A tyrosine on a helix rich in aspartate and glutamate lay at the heart of the binding site on the target, a DNA mimic protein DMP19 C-terminal domain-containing protein from Gammaproteobacteria. The starting design was a helical minibinder of 92 residues. All structures and binding effects described here were predicted by a model, not found by experiment.

Target sequence: MSEIVESAFEEALEKLGLNGMDALSEQDKVVASIFALEAEVNNGGFDQFYYNSAGDLAYYVPQALRIIGAPKTAEITEKANSIFGENGPSRDHVLRSKQLQCLGDQYDEFLGELDDQFYEYPHDLYALLEQYLVKQS

Starting binder sequence: MSLEAARKAFRAFLAEIRKKLRRKYGRSRRASREERYASDSPRRLLSQLARKILFSKARPPQTAEELIAAARRHTSDPEELAVLISIIRSAE

Predicted starting complex, target first:
Amino acid sequence: MSEIVESAFEEALEKLGLNGMDALSEQDKVVASIFALEAEVNNGGFDQFYYNSAGDLAYYVPQALRIIGAPKTAEITEKANSIFGENGPSRDHVLRSKQLQCLGDQYDEFLGELDDQFYEYPHDLYALLEQYLVKQS
Amino acid sequence: MSLEAARKAFRAFLAEIRKKLRRKYGRSRRASREERYASDSPRRLLSQLARKILFSKARPPQTAEELIAAARRHTSDPEELAVLISIIRSAE
């Protein structure tokens, strides 16, 4: 991982842990939400993303992806987020976990198809994220 | 081939491996989420290797044999290596 990307991620996680989500700058949210998306979906799909605490930033992911220039991936994440209705995935891990339990397995096939679309990586997210951070510095 | 084209080709190869893994090890209606998302899964091992490759400025592997060679350089753990080789060969 490039030093600029890794450093920005570590800083964002430290701020999140110390001061909560509302203390994160736009750059912090962009970096943290995209890393969370990438790590969780690649390891266990969108279902894992929403199940784990990393999903607290799922609401921001579509905006983060458009900011770095990844609109095709943003559309995939908007579709995945839509299983939670008009308000999207809760920022509260406990509430979001309960929402997932209530949904049961009715969206399993839908989310699985979106996982496969995400895995196609229509954008080079690592390159775009580095480019974004270089512009911010 | 340009580095950009080589990276795109590698992402396409990786995508096919990930789709197969999702269908094999993915969501089961009978398994709890805790069981499905255990920390040492084949998908996690692949993602660790893929992340190292994609953050490198070097040309990524273009064949299964080149990816296996990268896996050998990535880990000295024979159990991890065996899993990675099995995954990569299943996509051939």

That tyrosine, target Tyr119, met Ala15, Arg18 and Arg22 of the binder's first helix. Basic side chains along the same helix formed salt bridges with target Asp47, Asp108, Asp116, Glu120 and Asp124. The following binder loop set Tyr37 against target Asp47 and Tyr51, and the second helix ran from target Asn43 to a hydrophobic patch made of Val5, Phe35 and Tyr126. Each variant was built on and compared with the best design so far, called the reference, which was initially the starting design.

Arg18→Asp/Ser47→Arg, with one mutation in each of these helices, scored below the reference. Binder Arg18 had rested against target Asn42 and Tyr119, whereas the aspartate found no lasting partner. The new Arg47 reached those two residues in place of the serine's hydrogen bond to target Asn43, but the pose shifted and binder Arg7 lost its salt bridge to target Asp124. A short carboxylate probably suited this acidic surface poorly.

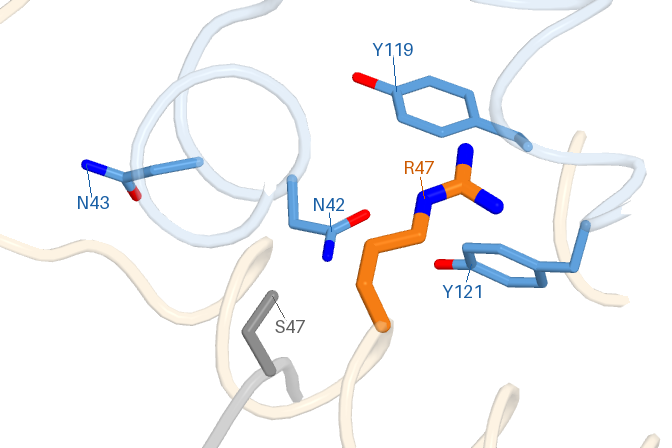
Ser47→Arg is shown with the old side chain in gray, the new one in orange, and target Asn42, Asn43, Tyr119 and Tyr121 in blue. Only one of the repeated predictions is pictured each time, with dashes for its possible hydrogen bonds; the discussion ignores those that don't recur across predictions.

Arg18→Phe alone was expected to give a weaker binder. The ring lay against target Asn42 and Tyr119, as the arginine had, while the hydrogen bond from binder Ser47 to target Asn43 disappeared. Keeping the same neighbours was apparently not enough, which suggested that arginine's charge or polar tip also mattered here.

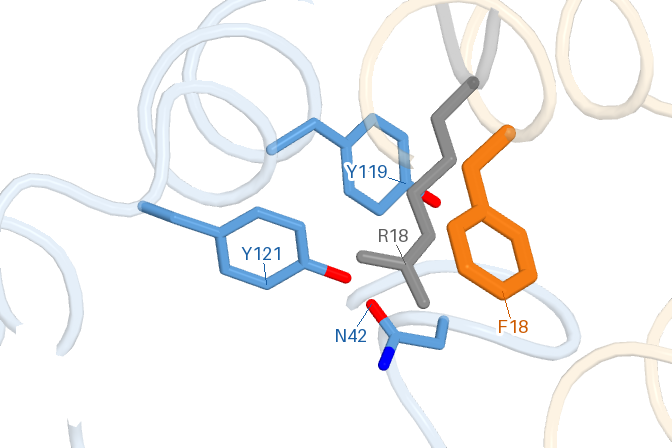
Arg18→Phe is shown beside target Asn42, Tyr119 and Tyr121.

With Arg22→Trp/Leu54→Ile, the modelled interface deteriorated sharply. Binder Arg22 had paired with target Asp116 and stretched across Gly112, Asp115 and Tyr119, while Leu54, on the binder's second helix, had touched target Tyr126. The variant could not be placed with confidence. A bulky, neutral indole among carboxylates was a plausible cause, though the isoleucine may have contributed.

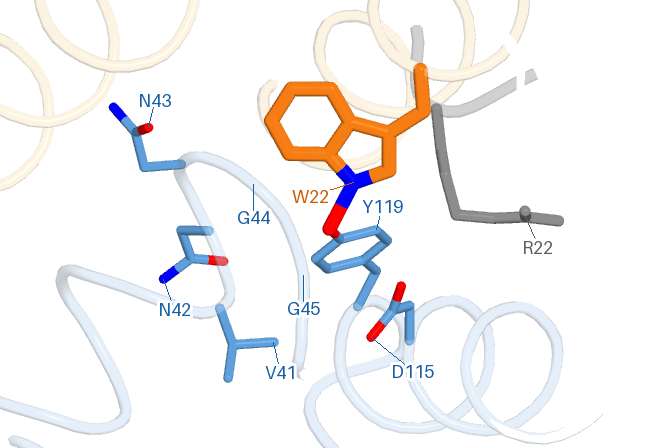
Arg22→Trp is shown near target Asn42, Asn43, Asp115 and Tyr119.

Arg7→Gln/Arg27→Asn, at widely separated points on the first helix, scored below the reference. The arginines had formed salt bridges with target Asp124 and Asp108, respectively. Gln7 only grazed its former partner, and Asn27 held no steady contact. Binder Leu54 and Phe55 also lost some packing on the hydrophobic patch. Neutral amides seemed to be poor substitutes for charges facing aspartates.

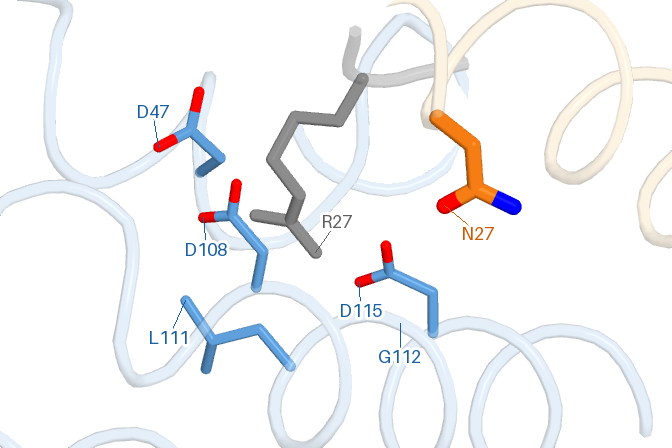
Arg27→Asn is shown with target Asp47, Asp108, Gly112 and Asp115.

On its own, Arg7→Gln also scored below the reference. The salt bridge to target Asp124 was gone with nothing in its place, and binder Leu54 again came away from target Tyr126. This isolated a cost at position 7, most likely because glutamine lacked both the reach and the charge to hold the aspartate.

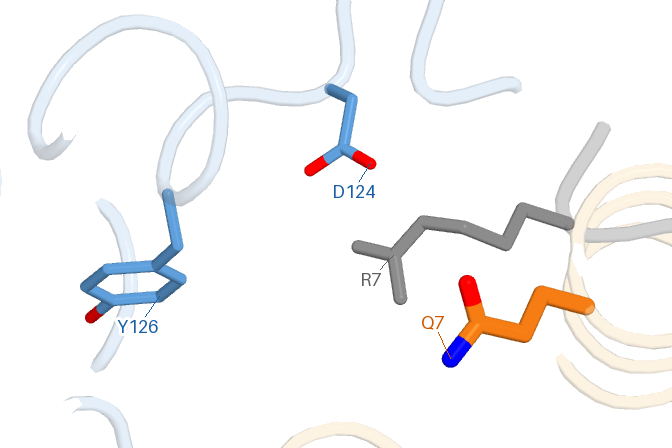
Arg7→Gln is shown beside target Asp124 and Tyr126.

The first-helix pair Lys19→Glu/Arg27→Ser was expected to be a weaker binder. Lys19 had lain against target Asp116 and formed a salt bridge with Glu120, and the glutamate kept neither contact. Binder Ser27 lost the arginine's link to target Asp108 and merely brushed Asp116 in a shifted pose. Repulsion between the new glutamate and the acidic helix may have encouraged that movement.

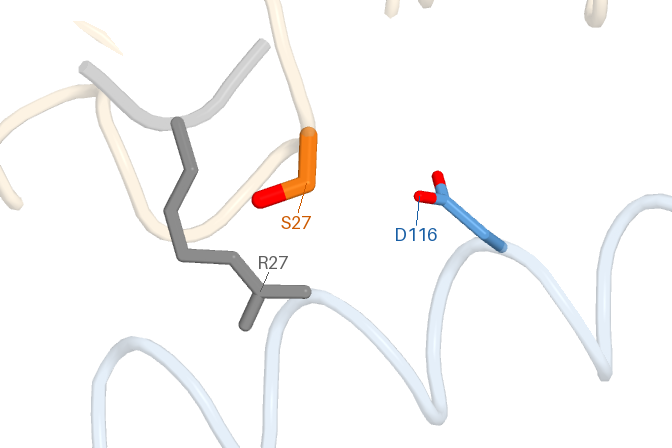
Arg27→Ser is shown near target Asp116, with the old binder overlaid on the new pose.

Lys19→Tyr/Tyr37→Ala scored far below the reference. In the binder loop, Tyr37 had fitted against target Gly44, Asp47, Gln48 and Tyr51 and hydrogen-bonded to Asp47. Alanine offered neither a ring nor a hydroxyl, and the other mutation removed the charge that had paired with target Glu120. No reliable binding arrangement emerged, and the two effects could not be separated.

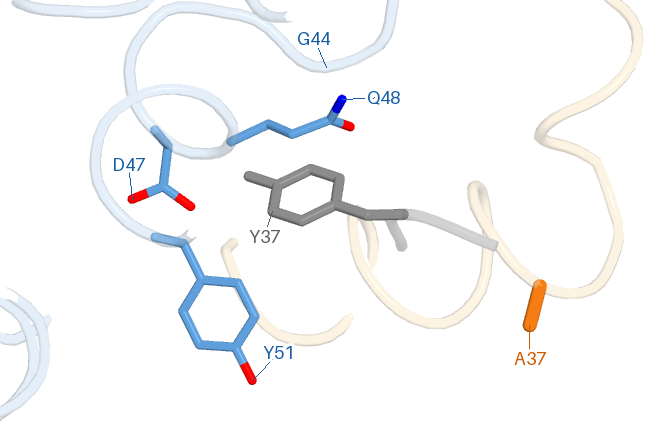
Tyr37→Ala is shown with target Gly44, Asp47, Gln48 and Tyr51, with the variant overlaid on the earlier pose.

The single mutation Lys19→Leu made the modelled interface deteriorate. Leucine made only glancing contact with target Asp116 and could not replace the salt bridge to Glu120. A new contact between binder Lys57 and target Met1 came alongside losses elsewhere. Position 19 appeared to need a positive tip as well as a hydrocarbon stem.

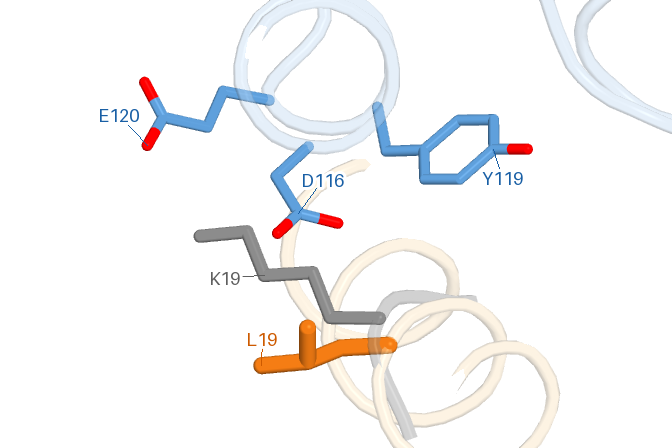
Lys19→Leu is shown beside target Asp116, Tyr119 and Glu120.

Arg36→Gln/Arg44→Ile was expected to be a much weaker binder. Arg36, in the binder loop, had formed a salt bridge with target Asp47, and Arg44, on the binder's second helix, had leaned on target Asn43. The model gave no dependable placement for this variant. Losing both charges may have reduced attraction to the target, but neither mutation could be singled out.

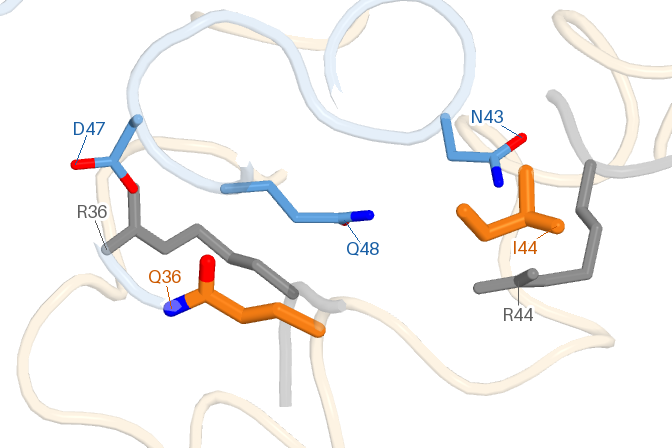
Arg36→Gln/Arg44→Ile is shown with target Asn43, Asp47 and Gln48.

The variant Arg18→His/Ser47→Glu scored below the reference. Binder His18 stayed against target Asn42 and hydrogen-bonded to its backbone, but no longer reached Tyr119. Binder Glu47 touched target Ala39 instead of bonding to Asn43. Although binder Arg44 gained a salt bridge to target Glu40, those made by binder Lys19 and Arg36 were lost. A less positive binder probably matched the site less well.

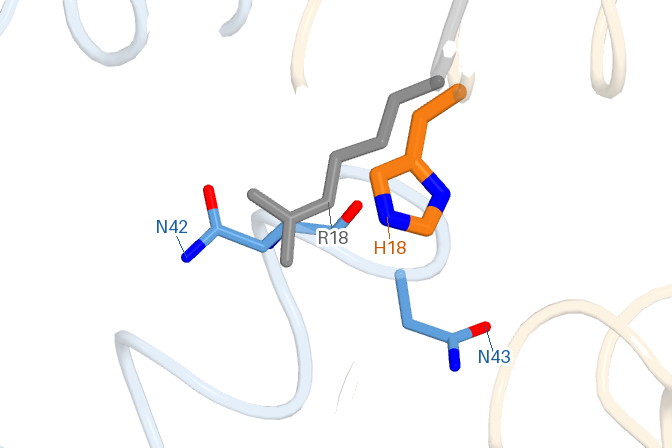
Arg18→His is shown beside target Asn42 and Asn43, with the old binder overlaid on the new pose.

After Arg23→Ser, on the first helix, the modelled interface deteriorated. The arginine had only skimmed target Asp116 and the serine made no steady contact, so direct contacts explained little. Neighbouring binder Arg22 lost its packing on target Asp115 and Tyr119, hinting at an indirect effect, and longer-range electrostatic attraction may also have fallen.

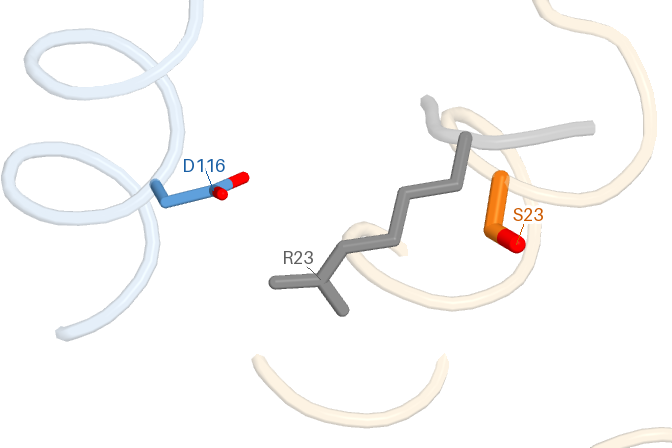
Arg23→Ser is shown near target Asp116.

Lys19→Arg/Phe55→Tyr scored about level with the reference. Arginine preserved the salt bridge to target Glu120 and the contact with Asp116, consistent with a need for positive charge at position 19. On the binder's second helix, Tyr55 kept target Val5 and Tyr126, gained Met1 and Ser2, and lost Phe35. The salt bridge from binder Arg51 to target Glu38 also went. Gains and losses may have cancelled, and the mutations were not kept.

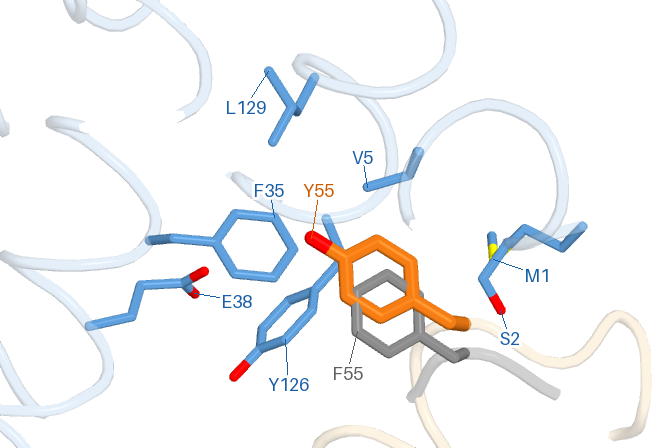
Phe55→Tyr is shown among target Met1, Ser2, Val5, Phe35 and Tyr126.

Arg43→Asn, on the second helix, was expected to yield a weaker binder. The new side chain still touched target Asn43 and hydrogen-bonded to its backbone, but did not extend to Gly44. Binder Arg44 and Ser47 both lost hold of target Asn43, although binder Ser41 gained a hydrogen bond to it. Arginine's length or charge seemed to add something beyond the backbone bond.

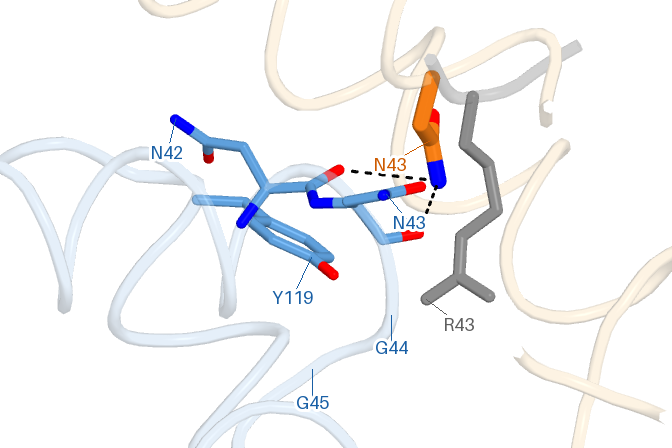
Binder Arg43→Asn is shown with target Asn42, Asn43, Gly44 and Tyr119.

Arg22→Val/Arg44→Gln scored below the reference. The arginines had supplied a salt bridge to target Asp116 and packing on target Asn43, respectively, and the variant's position was too uncertain to assign new contacts. Valine, being short, uncharged and unfavourable in helices, was a possible liability, but its effect was not isolated.

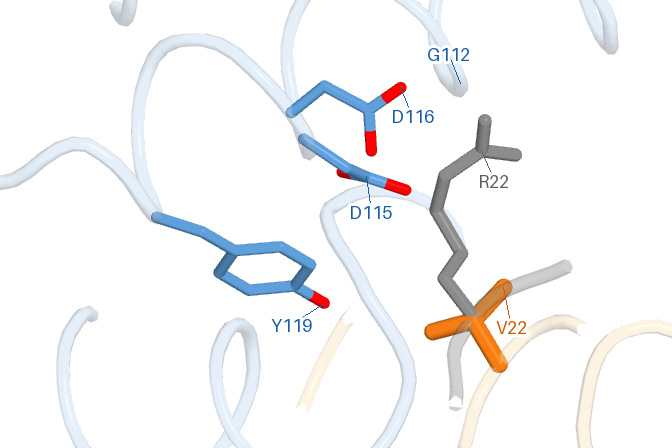
Arg22→Val is shown beside target Gly112, Asp115, Asp116 and Tyr119.

With Arg18→Glu/Arg22→Phe, one helical turn apart, the design was expected to be a far weaker binder. Both arginines had lain against target Tyr119, and Arg22 had also paired with target Asp116. The model found no convincing way to seat the variant. An acid and a nonpolar ring presumably spoiled the charge match at the centre of the site.

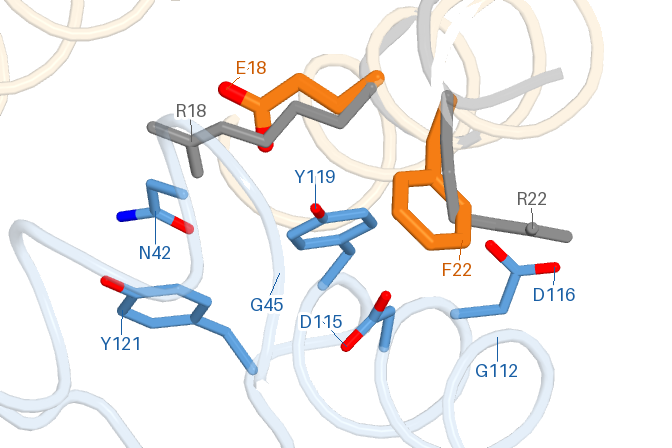
Arg18→Glu/Arg22→Phe is shown with target Asn42, Asp115, Asp116 and Tyr119, with the variant overlaid on the earlier pose.

Arg11→Tyr/Arg36→Gly scored above the reference, and both mutations were carried forward. On the binder's first helix, Arg11 had formed a salt bridge with target Asp124 and a hydrogen bond to the backbone of Tyr121. The tyrosine lay against both residues, hydrogen-bonded to Asp124 and also reached target Tyr126. Binder Gly36 gave up the salt bridge to target Asp47, but binder Arg29 now touched that residue and paired with target Asp108. The ring may have suited its aromatic neighbours, and glycine may have let the loop settle differently, but neither mutation was tested alone.

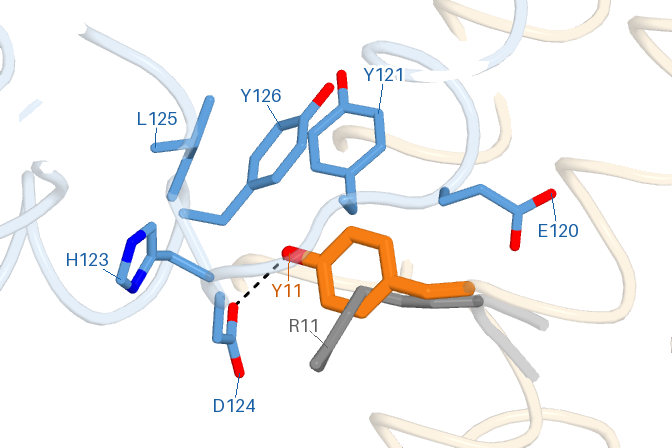
Arg11→Tyr is shown among target Tyr121, His123, Asp124 and Tyr126.

When Lys19→His/Leu54→His was made in the new reference, the modelled interface deteriorated greatly. Binder His19 hydrogen-bonded to target Asp116 but lacked the lysine's salt bridge to Glu120. Binder His54 still touched target Tyr126, while binder Tyr11 lost contact with that ring. Histidine, polar yet mostly uncharged, probably stood in poorly for both a cation and a hydrophobic residue, though these modest contact changes did not fully explain so large a drop.

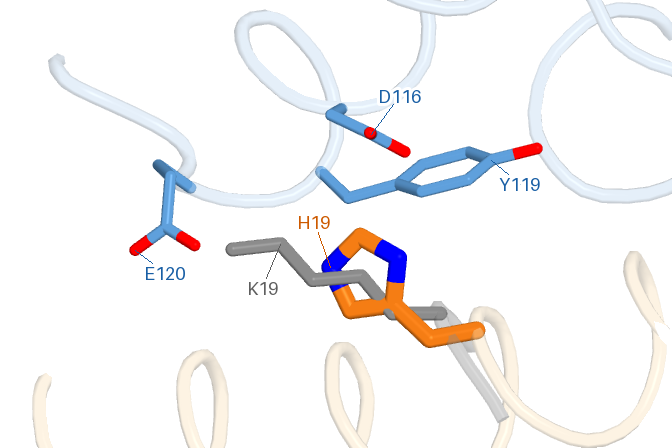
Lys19→His is shown beside target Asp116, Tyr119 and Glu120.

Tyr11→Arg/Arg18→Asn scored far below the reference. The restored Arg11 recovered its bonds to target Tyr121 and Asp124 but did not reach Tyr126. Binder Asn18 kept target Tyr119 and lost Asn42, and the salt bridge between binder Arg51 and target Glu38 broke. The result fitted a benefit from Tyr11 without proving one, since every other variant that replaced Arg18 had also done worse.

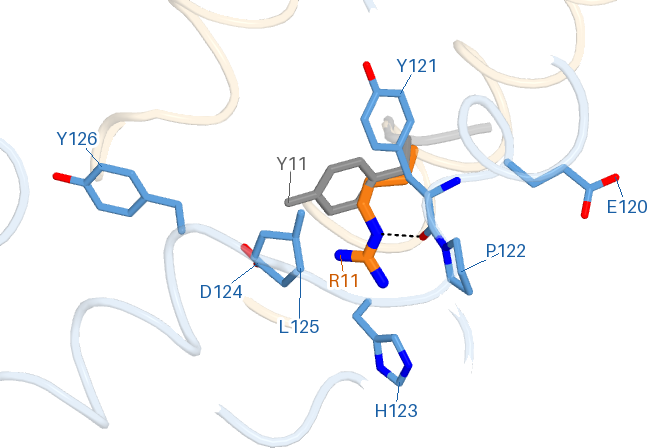
Tyr11→Arg is shown among target Tyr121, His123, Asp124 and Tyr126.

With Arg22→Lys, the modelled interface improved, and the variant became the reference. In the preceding reference, binder Arg22 had already lost its packing and retained only the salt bridge to target Asp116. Lysine kept that bridge and added a hydrogen bond to the backbone of target Gly112. Its compact ammonium group plausibly fitted between the two, offering a charge that tryptophan, valine and phenylalanine had lacked.

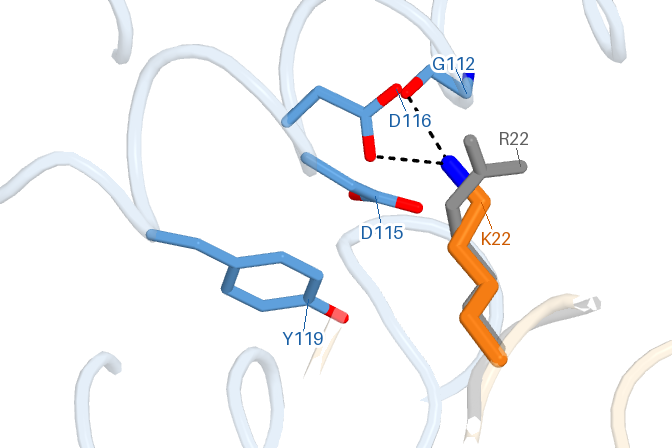
Arg22→Lys is shown beside target Gly112, Asp115, Asp116 and Tyr119.

The best design overall carried Arg11→Tyr/Arg22→Lys/Arg36→Gly. It scored far above the starting design, and its interface was predicted with confidence.

Final binder sequence: MSLEAARKAFYAFLAEIRKKLKRKYGRSRRASREEGYASDSPRRLLSQLARKILFSKARPPQTAEELIAAARRHTSDPEELAVLISIIRSAE

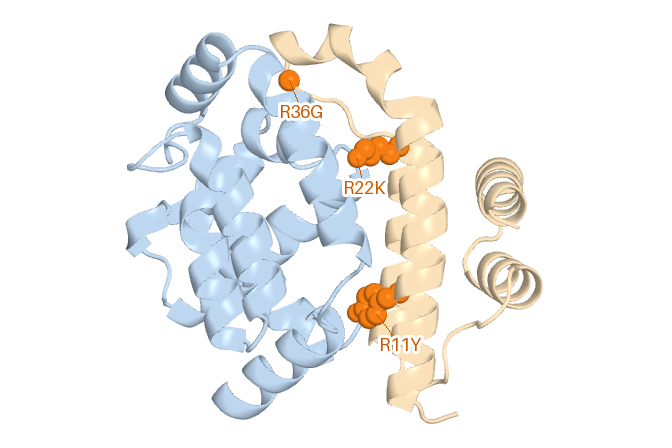
The final complex is shown with the target in pale blue, the binder in pale orange, and side chains that differ from the start as orange spheres.

The predictions favored a binder that faced the target's acidic surface with long, positive side chains. Single mutations supported arginine at binder position 7 for target Asp124, arginine at 18 for target Asn42 and Tyr119, lysine at 19 for target Glu120, and lysine at 22 for target Asp116 and Gly112. Arginine appeared tolerable at 19, and it was preferred to serine at 23 and to asparagine at 43. In the final model, binder Arg30, Arg33 and Arg51 extended the salt bridges to target Asp105, Asp108, Asp47 and Glu38.

Where the target presented rings, the favored design answered with aromatic or hydrophobic residues, although the evidence came from contacts and paired mutations. Binder Tyr11, Leu54 and Phe55 gathered around target Tyr126, and binder Tyr37 lay against target Tyr51, with each of these binder tyrosines also hydrogen-bonding to an aspartate. The charges at 11 and 36 were dispensable when replaced together by tyrosine and glycine. Otherwise, the predictions argued against acidic or neutral replacements for the first helix's basic contacts, especially at 18, 19 and 22, and more tentatively against removing the ring at 37 or making position 54 polar.